# Mutating a nanobody against a DUF6973 domain-containing protein

The target was a DUF6973 domain-containing protein from Flavobacteriaceae.

Target sequence: MSHPLFIVPTIRATKDCIRISADNYGRLHHENGPANAFRHALWNYLIAKRCFRIRHDKDSVLQWAEKITDWHEHAFPNTELAKTMDFHNNAVGRLVFRENPEKTESEIIELLKSMTLVSVKIDSNTKLASLKTQFIHILDQ

Starting nanobody, numbered sequentially along the chain: QLQLVESGGGLVQAGGSMRLSCAASRNTYLLTTGWHRQAPGKQRELVAKIKRDRTDYADSVKGRFTISRDNTKNTVYLQMNSLKVEDTAVYYCAAWLELINLSYWGQGTQVTVSS

The two are predicted to dock like this:
């Protein structure tokens, strides 16, 4: 498990994710709404995509993206529902990369903006199994 | 969720015109939005679609049908001219994301073209 080559692209992906999220949604991406779903999915996608340019192996880069973003979610405690939202949207971003590894970042950012429009509001009773390809959120924006 | 409601269907004579409306519960500019139809005993087929400023039509309706959008009303229209009996079908409004196979559908509106 070599990760040193993934560190720089991960840092750059994280910086760009924050910038792109703020450019498109302003401060809304910090709330528990659809714009936050956008940021989490984009983060996982960009990590995987940029690491994929270094090591052309989908499983390796997706495992790395999951490890980094899971670490982040555990390191910064949140309510159980917000954690559920964040883990779910992280996984959606990884799924988008898995299904579209050769699409450009620009094409995928447009897809993610479209998915933000149709994000599903959830509560603690919502069954997530049928929502694997959709963003979820707690607060409407 | 995104909800789509069709209106404007009904009975029309061959050679006539009809306009269908699809009211969306939110703006669908970034989604592919359009019309499908299903005649009795046939598979549902795409009729027309719009995404941003690009439109596309089934060959059977080119030159007769026009899809358009009014973003201020969150509404997509299908203007159907020179109607033929073969255009008789239930017309469904849909919005979808092609890359992830996610779609939203209206309830359908009947269009009947009489000779």
């Amino acid at each position: 498990m070599s990760h040193p080559l993934f560190i720089v692209p991960t840092i750059r992906a994280t910086k760009d994710c924050i910038r792109i999220s703020a450019d498109n949604y302003g401060r809304l991406h910090h709330e528990n709404g659809p714009a936050n779903a956008f940021r989490h999915a984009l983060w996982n996608y960009l990590i995987a995509k940029r690491c994929f340019r270094i090591r052309h192996d989908k499983d390796s880069v997706l495992q790395w993206a999951e490890k980094i973003t899971d670490w982040h979610e555990h390191a910064f405690p949140n309510t159980e529902l917000a954690k559920t939202m964040d883990f779910h949207n992280n996984a959606v971003g990884r799924l988008v990369f898995r299904e579209n590894p050769e699409k450009t970042e620009s094409e995928i950012i447009e897809l993610l903006k479209s998915m933000t429009l149709v994000s599903v509001k959830i509560d603690s009773n919502t069954k997530l199994a049928s929502l694997k390809t959709q963003f979820i959120h707690i607060l409407d924006q | 969720q995104l909800q789509l409601v069709e209106s404007g269907g009904g009975l029309v004579q061959a050679g006539g015109s009809m306009r269908l409306s699809c009211a969306a519960s939110r703006n669908t500019y970034l989604l592919t939005t359009g019309w499908h139809r299903q005649a009795p005993g046939k598979q549902r087929e795409l009729v027309a679609k719009i995404k941003r400023d690009r439109t596309d039509y089934a060959d059977s309706v080119k030159g007769r049908f026009t899809i358009s959008r009014d973003n201020t009303k969150n509404t997509v229209y299908l203007q159907m001219n020179s109607l033929k009996v073969e255009d008789t079908a239930v017309y469904y409004c849909a919005a979808w994301l092609e890359l992830i196979n996610l779609s939203y559908w209206g309830q359908g509106t009947q269009v009947t073209v009489s000779s």

All structures and binding effects described here were computed, and none was measured.

## Asparagine 27 to aspartate, arginine 52 to tyrosine

The mutant with Asp27 in CDR1 and Tyr52 in CDR2 was predicted to bind worse than the starting nanobody, the first reference. Both mutations made the binder more negative, but neither design settled into a reliable pose, so contacts could not explain the result.

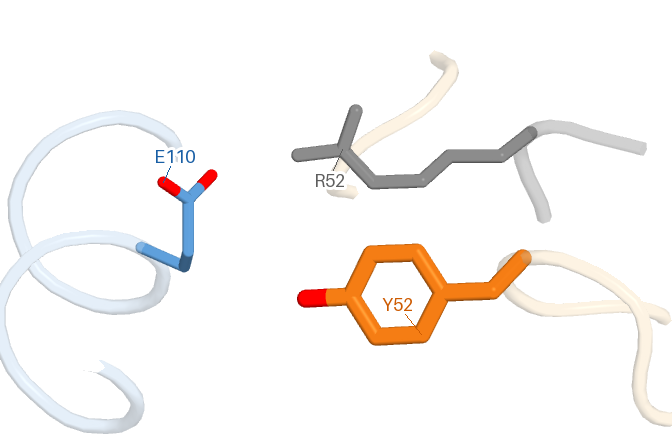
Arginine 52 to tyrosine, with the old side chain in gray, the new one in orange and target Glu110 in blue. Here and below, any dashes link polar atoms that lie close in one sampled model; the text goes by what most predictions agree on, which may be fewer bonds.

## Leucine 31 to methionine, arginine 52 to tyrosine

The computed effect of pairing Met31 in CDR1 with Tyr52 was a decrease in binding. Tyr52 was common to both mutants so far, which made it a suspect, although again there was no dependable pose to inspect.

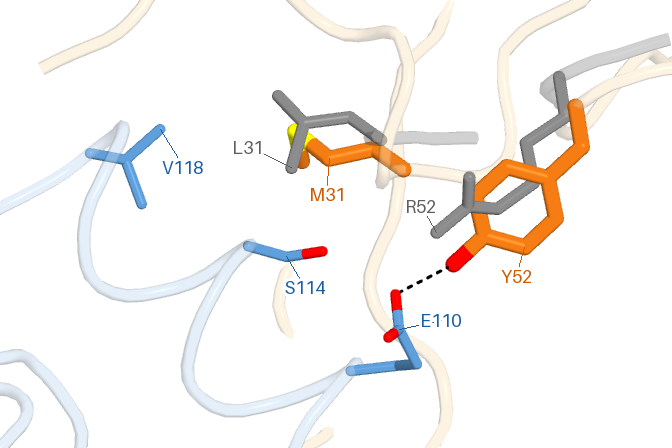
Leucine 31 to methionine and arginine 52 to tyrosine, with target Glu110, Ser114 and Val118.

## Leucine 31 to methionine

According to the structural model, Met31 alone increased binding. The nanobody now adopted a defined pose, with the flexible methionine just grazing target Val118, a contact too light to explain much. Comparison with the previous mutant showed that Tyr52 had been unfavorable in this background. The Met31 mutant became the reference.

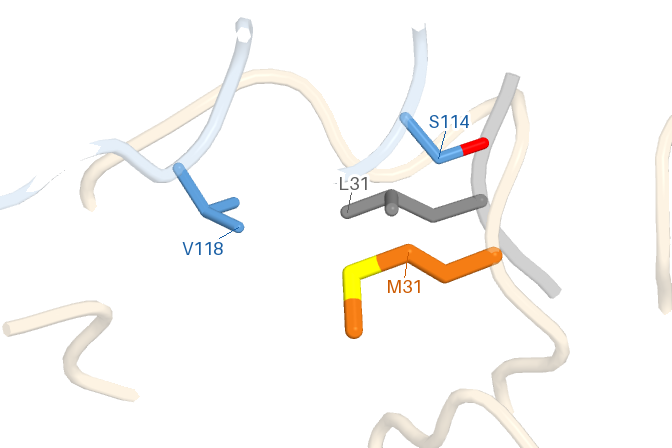
Leucine 31 to methionine, with target Ser114 and Val118.

## Asparagine 27 to tryptophan, leucine 97 to tryptophan

Trp27 and Trp97 together appeared highly detrimental to predicted binding. Binder Asn27 had brushed target Leu117 and Val118, while Leu97 in CDR3 had rested against target Leu111. The mutant could not be placed reliably, perhaps because one or both indole rings were too bulky for this helical surface.

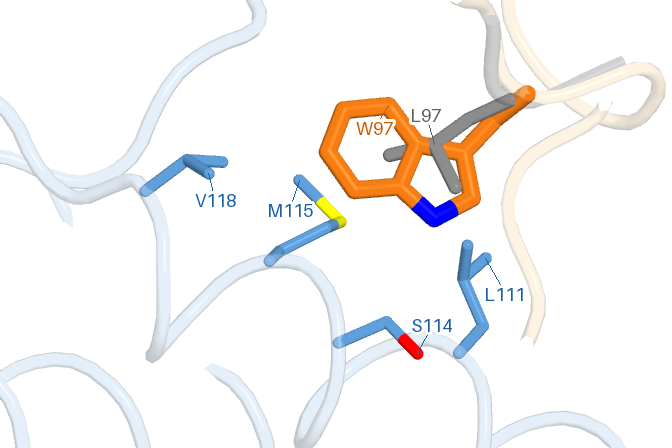
Leucine 97 to tryptophan, with target Leu111, Ser114, Met115 and Val118.

## Leucine 99 to glycine

With Gly99 in CDR3, predicted binding improved relative to the reference. The leucine's packing against target Asn100 and Leu111 vanished, but the backbone hydrogen bond to target Asn100 survived. Elsewhere, binder Lys51 gained a salt bridge to target Glu110, and binder Leu97 and Ile100 reached target Met115 and Leu95, respectively. Glycine may have let the loop settle differently. This mutant became the reference.

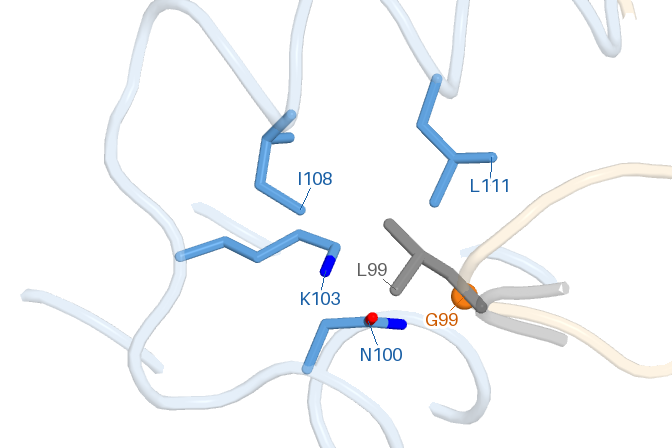
Leucine 99 to glycine, with target Asn100, Lys103, Ile108 and Leu111.

## Glycine 99 to leucine, isoleucine 100 to valine

The mutant carrying Leu99 and Val100 was predicted to bind far worse. Leu99 recovered its packing, and binder Leu97 gained target Ser114. However, where Ile100 had spanned target Leu95, Met115 and Thr133, valine met only Leu111 and Met115, and binder Asn101 lost its backbone hydrogen bond to target Thr133. The shorter side chain plausibly loosened CDR3, though its effect was not isolated.

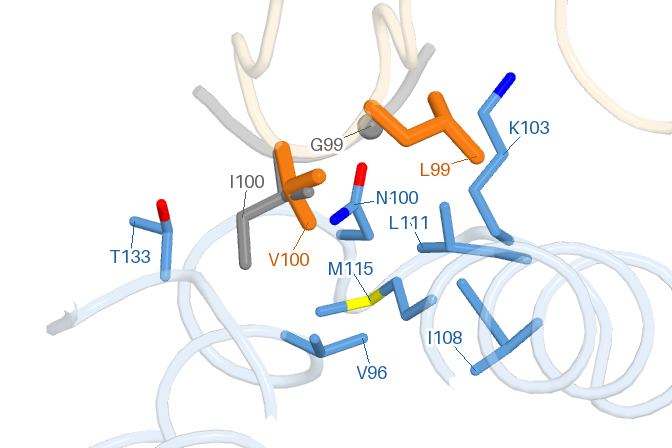
Glycine 99 to leucine and isoleucine 100 to valine, with target Asn100, Leu111, Met115 and Thr133.

## Leucine 30 to glycine, threonine 32 to tyrosine

The computed effect of Gly30 and Tyr32 in CDR1 was an increase in binding. Leu30 had lain against target Lys113, Ser114 and Leu117, with a backbone hydrogen bond to Ser114, whereas glycine only skimmed Ser114. Neither residue at position 32 made a steady contact.

Binder Arg26 gained a hydrogen bond to the backbone of target Ser119, while the Lys51 salt bridge and the packing of Leu97 against target Met115 disappeared. These mixed changes did not readily explain the gain. Both mutations entered the reference.

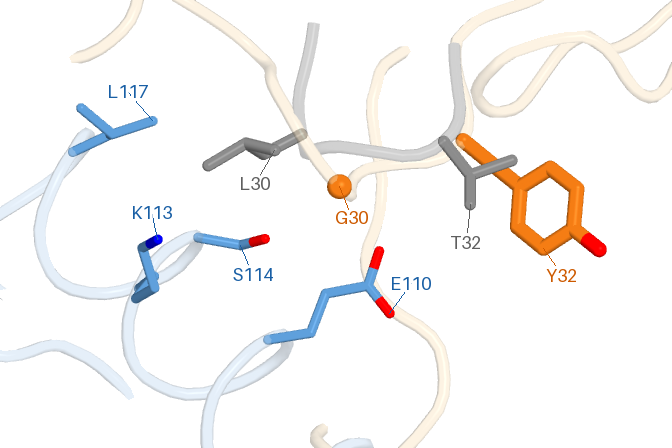
Leucine 30 to glycine and threonine 32 to tyrosine, with target Glu110, Lys113, Ser114 and Leu117.

## Arginine 26 to valine, isoleucine 100 to asparagine

According to the model, Val26 with Asn100 greatly decreased binding, and no trustworthy pose remained. A valine side chain could not replace arginine's hydrogen bond to target Ser119, and a polar asparagine probably suited target Leu95 and Met115 poorly. Either mutation could have been responsible.

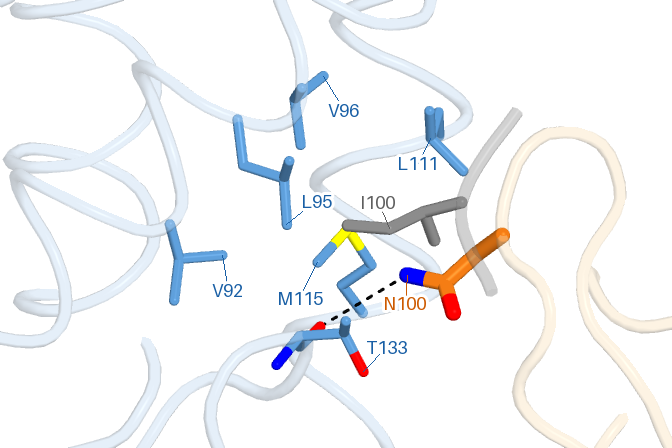
Isoleucine 100 to asparagine, with target Leu95, Val96, Met115 and Thr133.

## Asparagine 27 to leucine, glycine 99 to threonine

Leu27 with Thr99 appeared severely detrimental in the prediction. Asn27 had packed against target Leu117, and the Gly99 backbone had bonded to target Asn100, but the mutant's placement was uncertain. Beta-branched threonine might have strained CDR3, or CDR1 might have needed its asparagine.

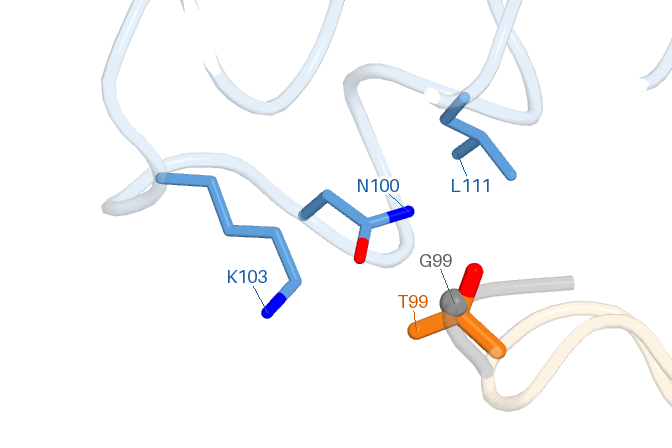
Glycine 99 to threonine, with target Asn100, Lys103 and Leu111.

## Arginine 26 to phenylalanine, arginine 52 to asparagine

With Phe26 and Asn52, predicted binding was about unchanged relative to the reference. The hydrogen bond from Arg26 to target Ser119 and the salt bridge from Arg52 to target Glu110 were lost, as were hydrogen bonds from binder Gln1 and Tyr104 to target Gln134. New packing of Phe26 and Met31 against target Val118 may have compensated. The reference was kept.

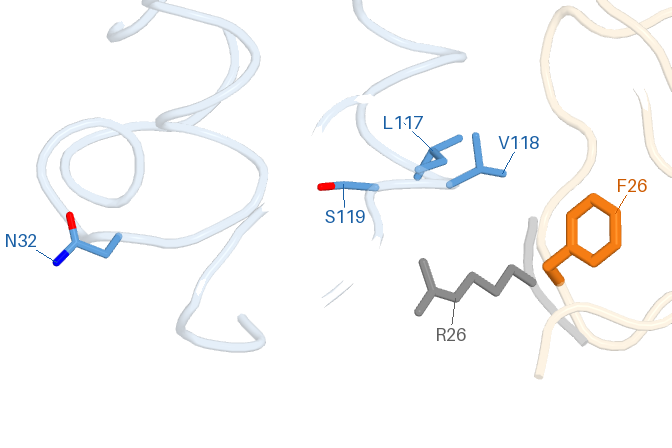
Arginine 26 to phenylalanine, with target Leu117, Val118 and Ser119.

## Arginine 52 to tyrosine, glycine 99 to leucine

The mutant combining Tyr52 and Leu99 was predicted to bind better and became the reference. Leu99 kept the backbone bond to target Asn100 and added hydrophobic contact with target Leu111. Tyr52 gave up the salt bridge without finding a steady partner, and binder Gln1 lost its bond to target Gln134.

Both residues had been disfavored earlier, so their effects seemed to depend on the surrounding sequence, possibly the altered CDR1. Neither could be credited alone.

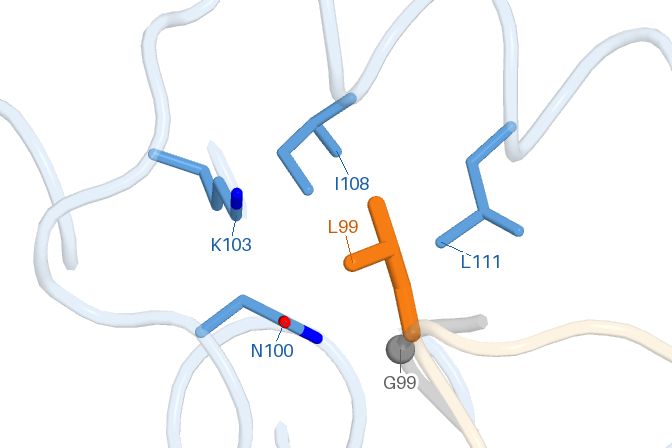
Glycine 99 to leucine, with target Asn100, Lys103, Ile108 and Leu111.

## Arginine 26 to serine, leucine 102 to lysine

The computed effect of Ser26 and Lys102 was a large decrease in binding, with no reliable pose. In the reference, Arg26 bonded to the backbone of target Leu117 and Ser119 and lay against Val118, while Leu102 in CDR3 covered target Gln134. Serine was probably too short, and lysine brought a charge into a packed contact, so both loops may have suffered.

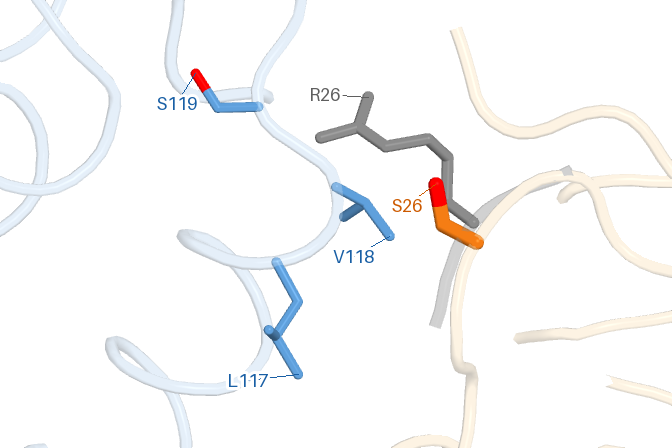
Arginine 26 to serine, with the mutant laid onto the earlier design's pose beside target Leu117, Val118 and Ser119.

## Arginine 26 to tyrosine

According to the model, Tyr26 alone sharply decreased binding. It merely brushed target Leu117, losing arginine's hydrogen bonds and Val118 packing, and binder Ile100 lost contact with target Val96. The likely explanation was that a rigid ring could not imitate a long, flexible side chain donating hydrogen bonds to backbone carbonyls.

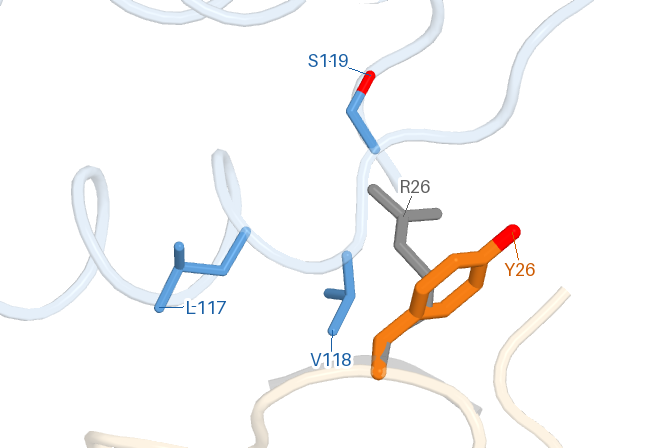
Arginine 26 to tyrosine, with target Leu117, Val118 and Ser119.

## Tyrosine 104 to arginine

Arg104 in CDR3 appeared strongly detrimental to modelled binding. Like tyrosine, it hydrogen-bonded to target Gln134, although binder Asn27 no longer packed against target Leu117. The contacts hardly accounted for so large a loss. The aromatic ring may have helped support the loops.

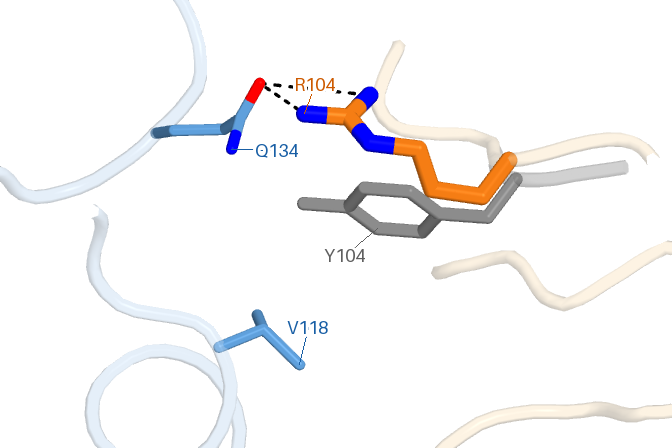
Tyrosine 104 to arginine, with target Val118 and Gln134.

## Glycine 30 to tryptophan, leucine 99 to serine

With Trp30 and Ser99, predicted binding was greatly weakened relative to the reference, and the pose changed. Position 30 left target Ser114 for Lys83 and Phe87. Position 99 left target Asn100 and Leu111 to pack against Lys67 and hydrogen-bond to Asp70. Added bulk in CDR1, added polarity in CDR3, or both may have disfavored the earlier site.

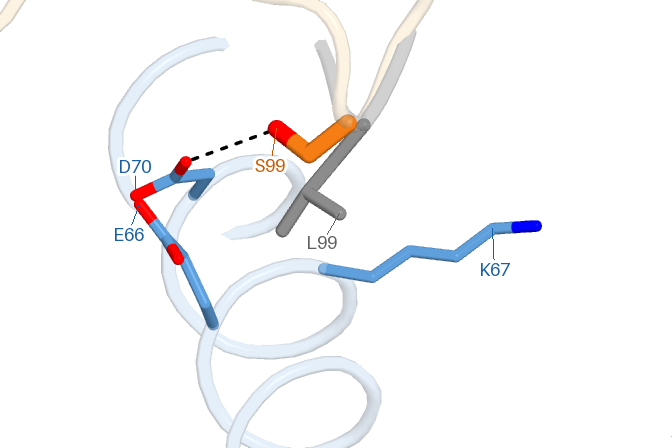
Leucine 99 to serine, with the old binder laid onto the new pose beside target Glu66, Lys67 and Asp70.

## Methionine 31 to leucine

The mutant restoring Leu31 was predicted to bind worse. Methionine had only grazed target Ser114 and Val118, whereas leucine pressed against Ser114. Meanwhile, binder Arg26 and Asn27 lost their packing against target Val118 and Leu117, and binder Tyr29 lost its backbone hydrogen bond to target Ser114. Unbranched methionine apparently let its CDR1 neighbors sit better.

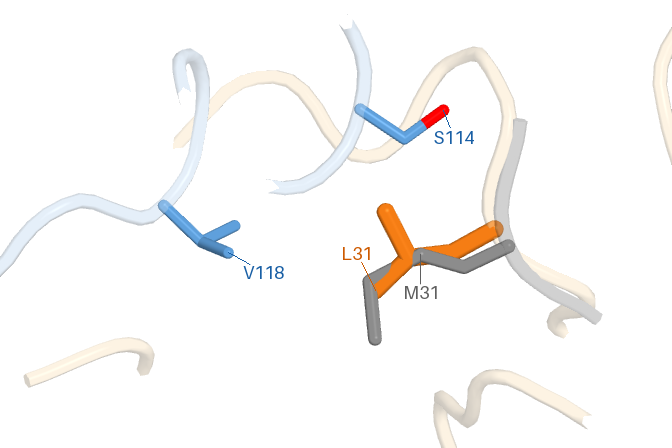
Methionine 31 to leucine, with target Ser114 and Val118.

## Leucine 99 to tyrosine, isoleucine 100 to valine

The computed effect of Tyr99 and Val100 was a large decrease in binding. Tyr99 kept leucine's contacts and added target Lys103, but valine touched only target Leu111, abandoning Leu95, Val96, Met115 and Thr133. Binder Gln1 regained its bond to target Gln134, while Arg26 lost target Val118. Both Val100 mutants had thus fared badly, suggesting that isoleucine's extra carbon mattered, although position 99 changed each time.

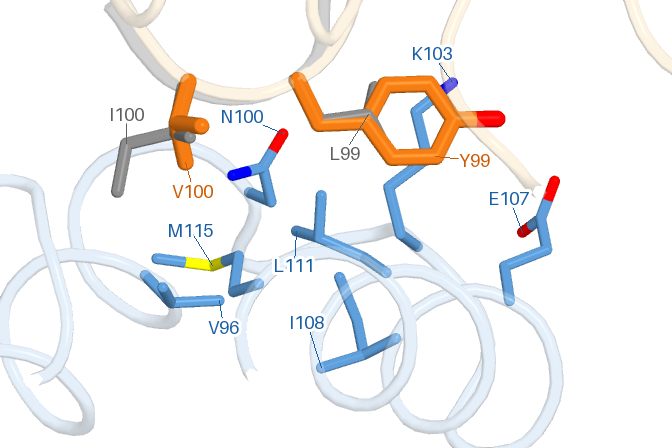
Leucine 99 to tyrosine and isoleucine 100 to valine, with target Val96, Asn100, Lys103, Leu111 and Met115.

## The final design and what the predictions favored

The best design carried leucine 30 to glycine, leucine 31 to methionine, threonine 32 to tyrosine and arginine 52 to tyrosine, with position 99 back at leucine. It was predicted to bind far better than the starting nanobody, through a confidently modelled interface.

Final sequence: QLQLVESGGGLVQAGGSMRLSCAASRNTYGMYTGWHRQAPGKQRELVAKIKYDRTDYADSVKGRFTISRDNTKNTVYLQMNSLKVEDTAVYYCAAWLELINLSYWGQGTQVTVSS

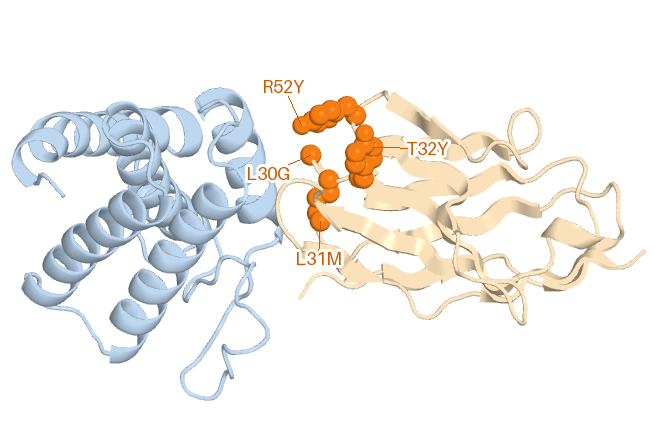
The final complex, with the target in pale blue, the binder in pale orange and side chains that differ from the start as orange spheres.

In CDR3, the predictions favored aliphatic side chains against the target's hydrophobic helical surface: Leu97 and Leu99 on target Leu111, and Ile100 among target Leu95, Val96, Met115 and Thr133. Backbone hydrogen bonds joined binder positions 99 and 101 to target Asn100 and Thr133, and either glycine or leucine could serve at 99, depending on context. Binder Leu102 and Tyr104 engaged target Gln134.

In CDR1, they favored Arg26 bonding to the target backbone, Asn27 against target Leu117, the Tyr29 backbone bonded to target Ser114, and a flexible methionine at 31. Framework Gln1 rested on target Val120. Gly30, Tyr32 and Tyr52 arrived in paired mutations and made little direct contact, and a salt bridge to target Glu110 was dispensable.

The predictions argued most directly against binder Tyr26, Leu31 and Arg104. Less certainly, the paired mutants warned against tryptophan at 27, 30 or 97, short side chains at 26, lysine at 102, and a smaller or polar residue at 100.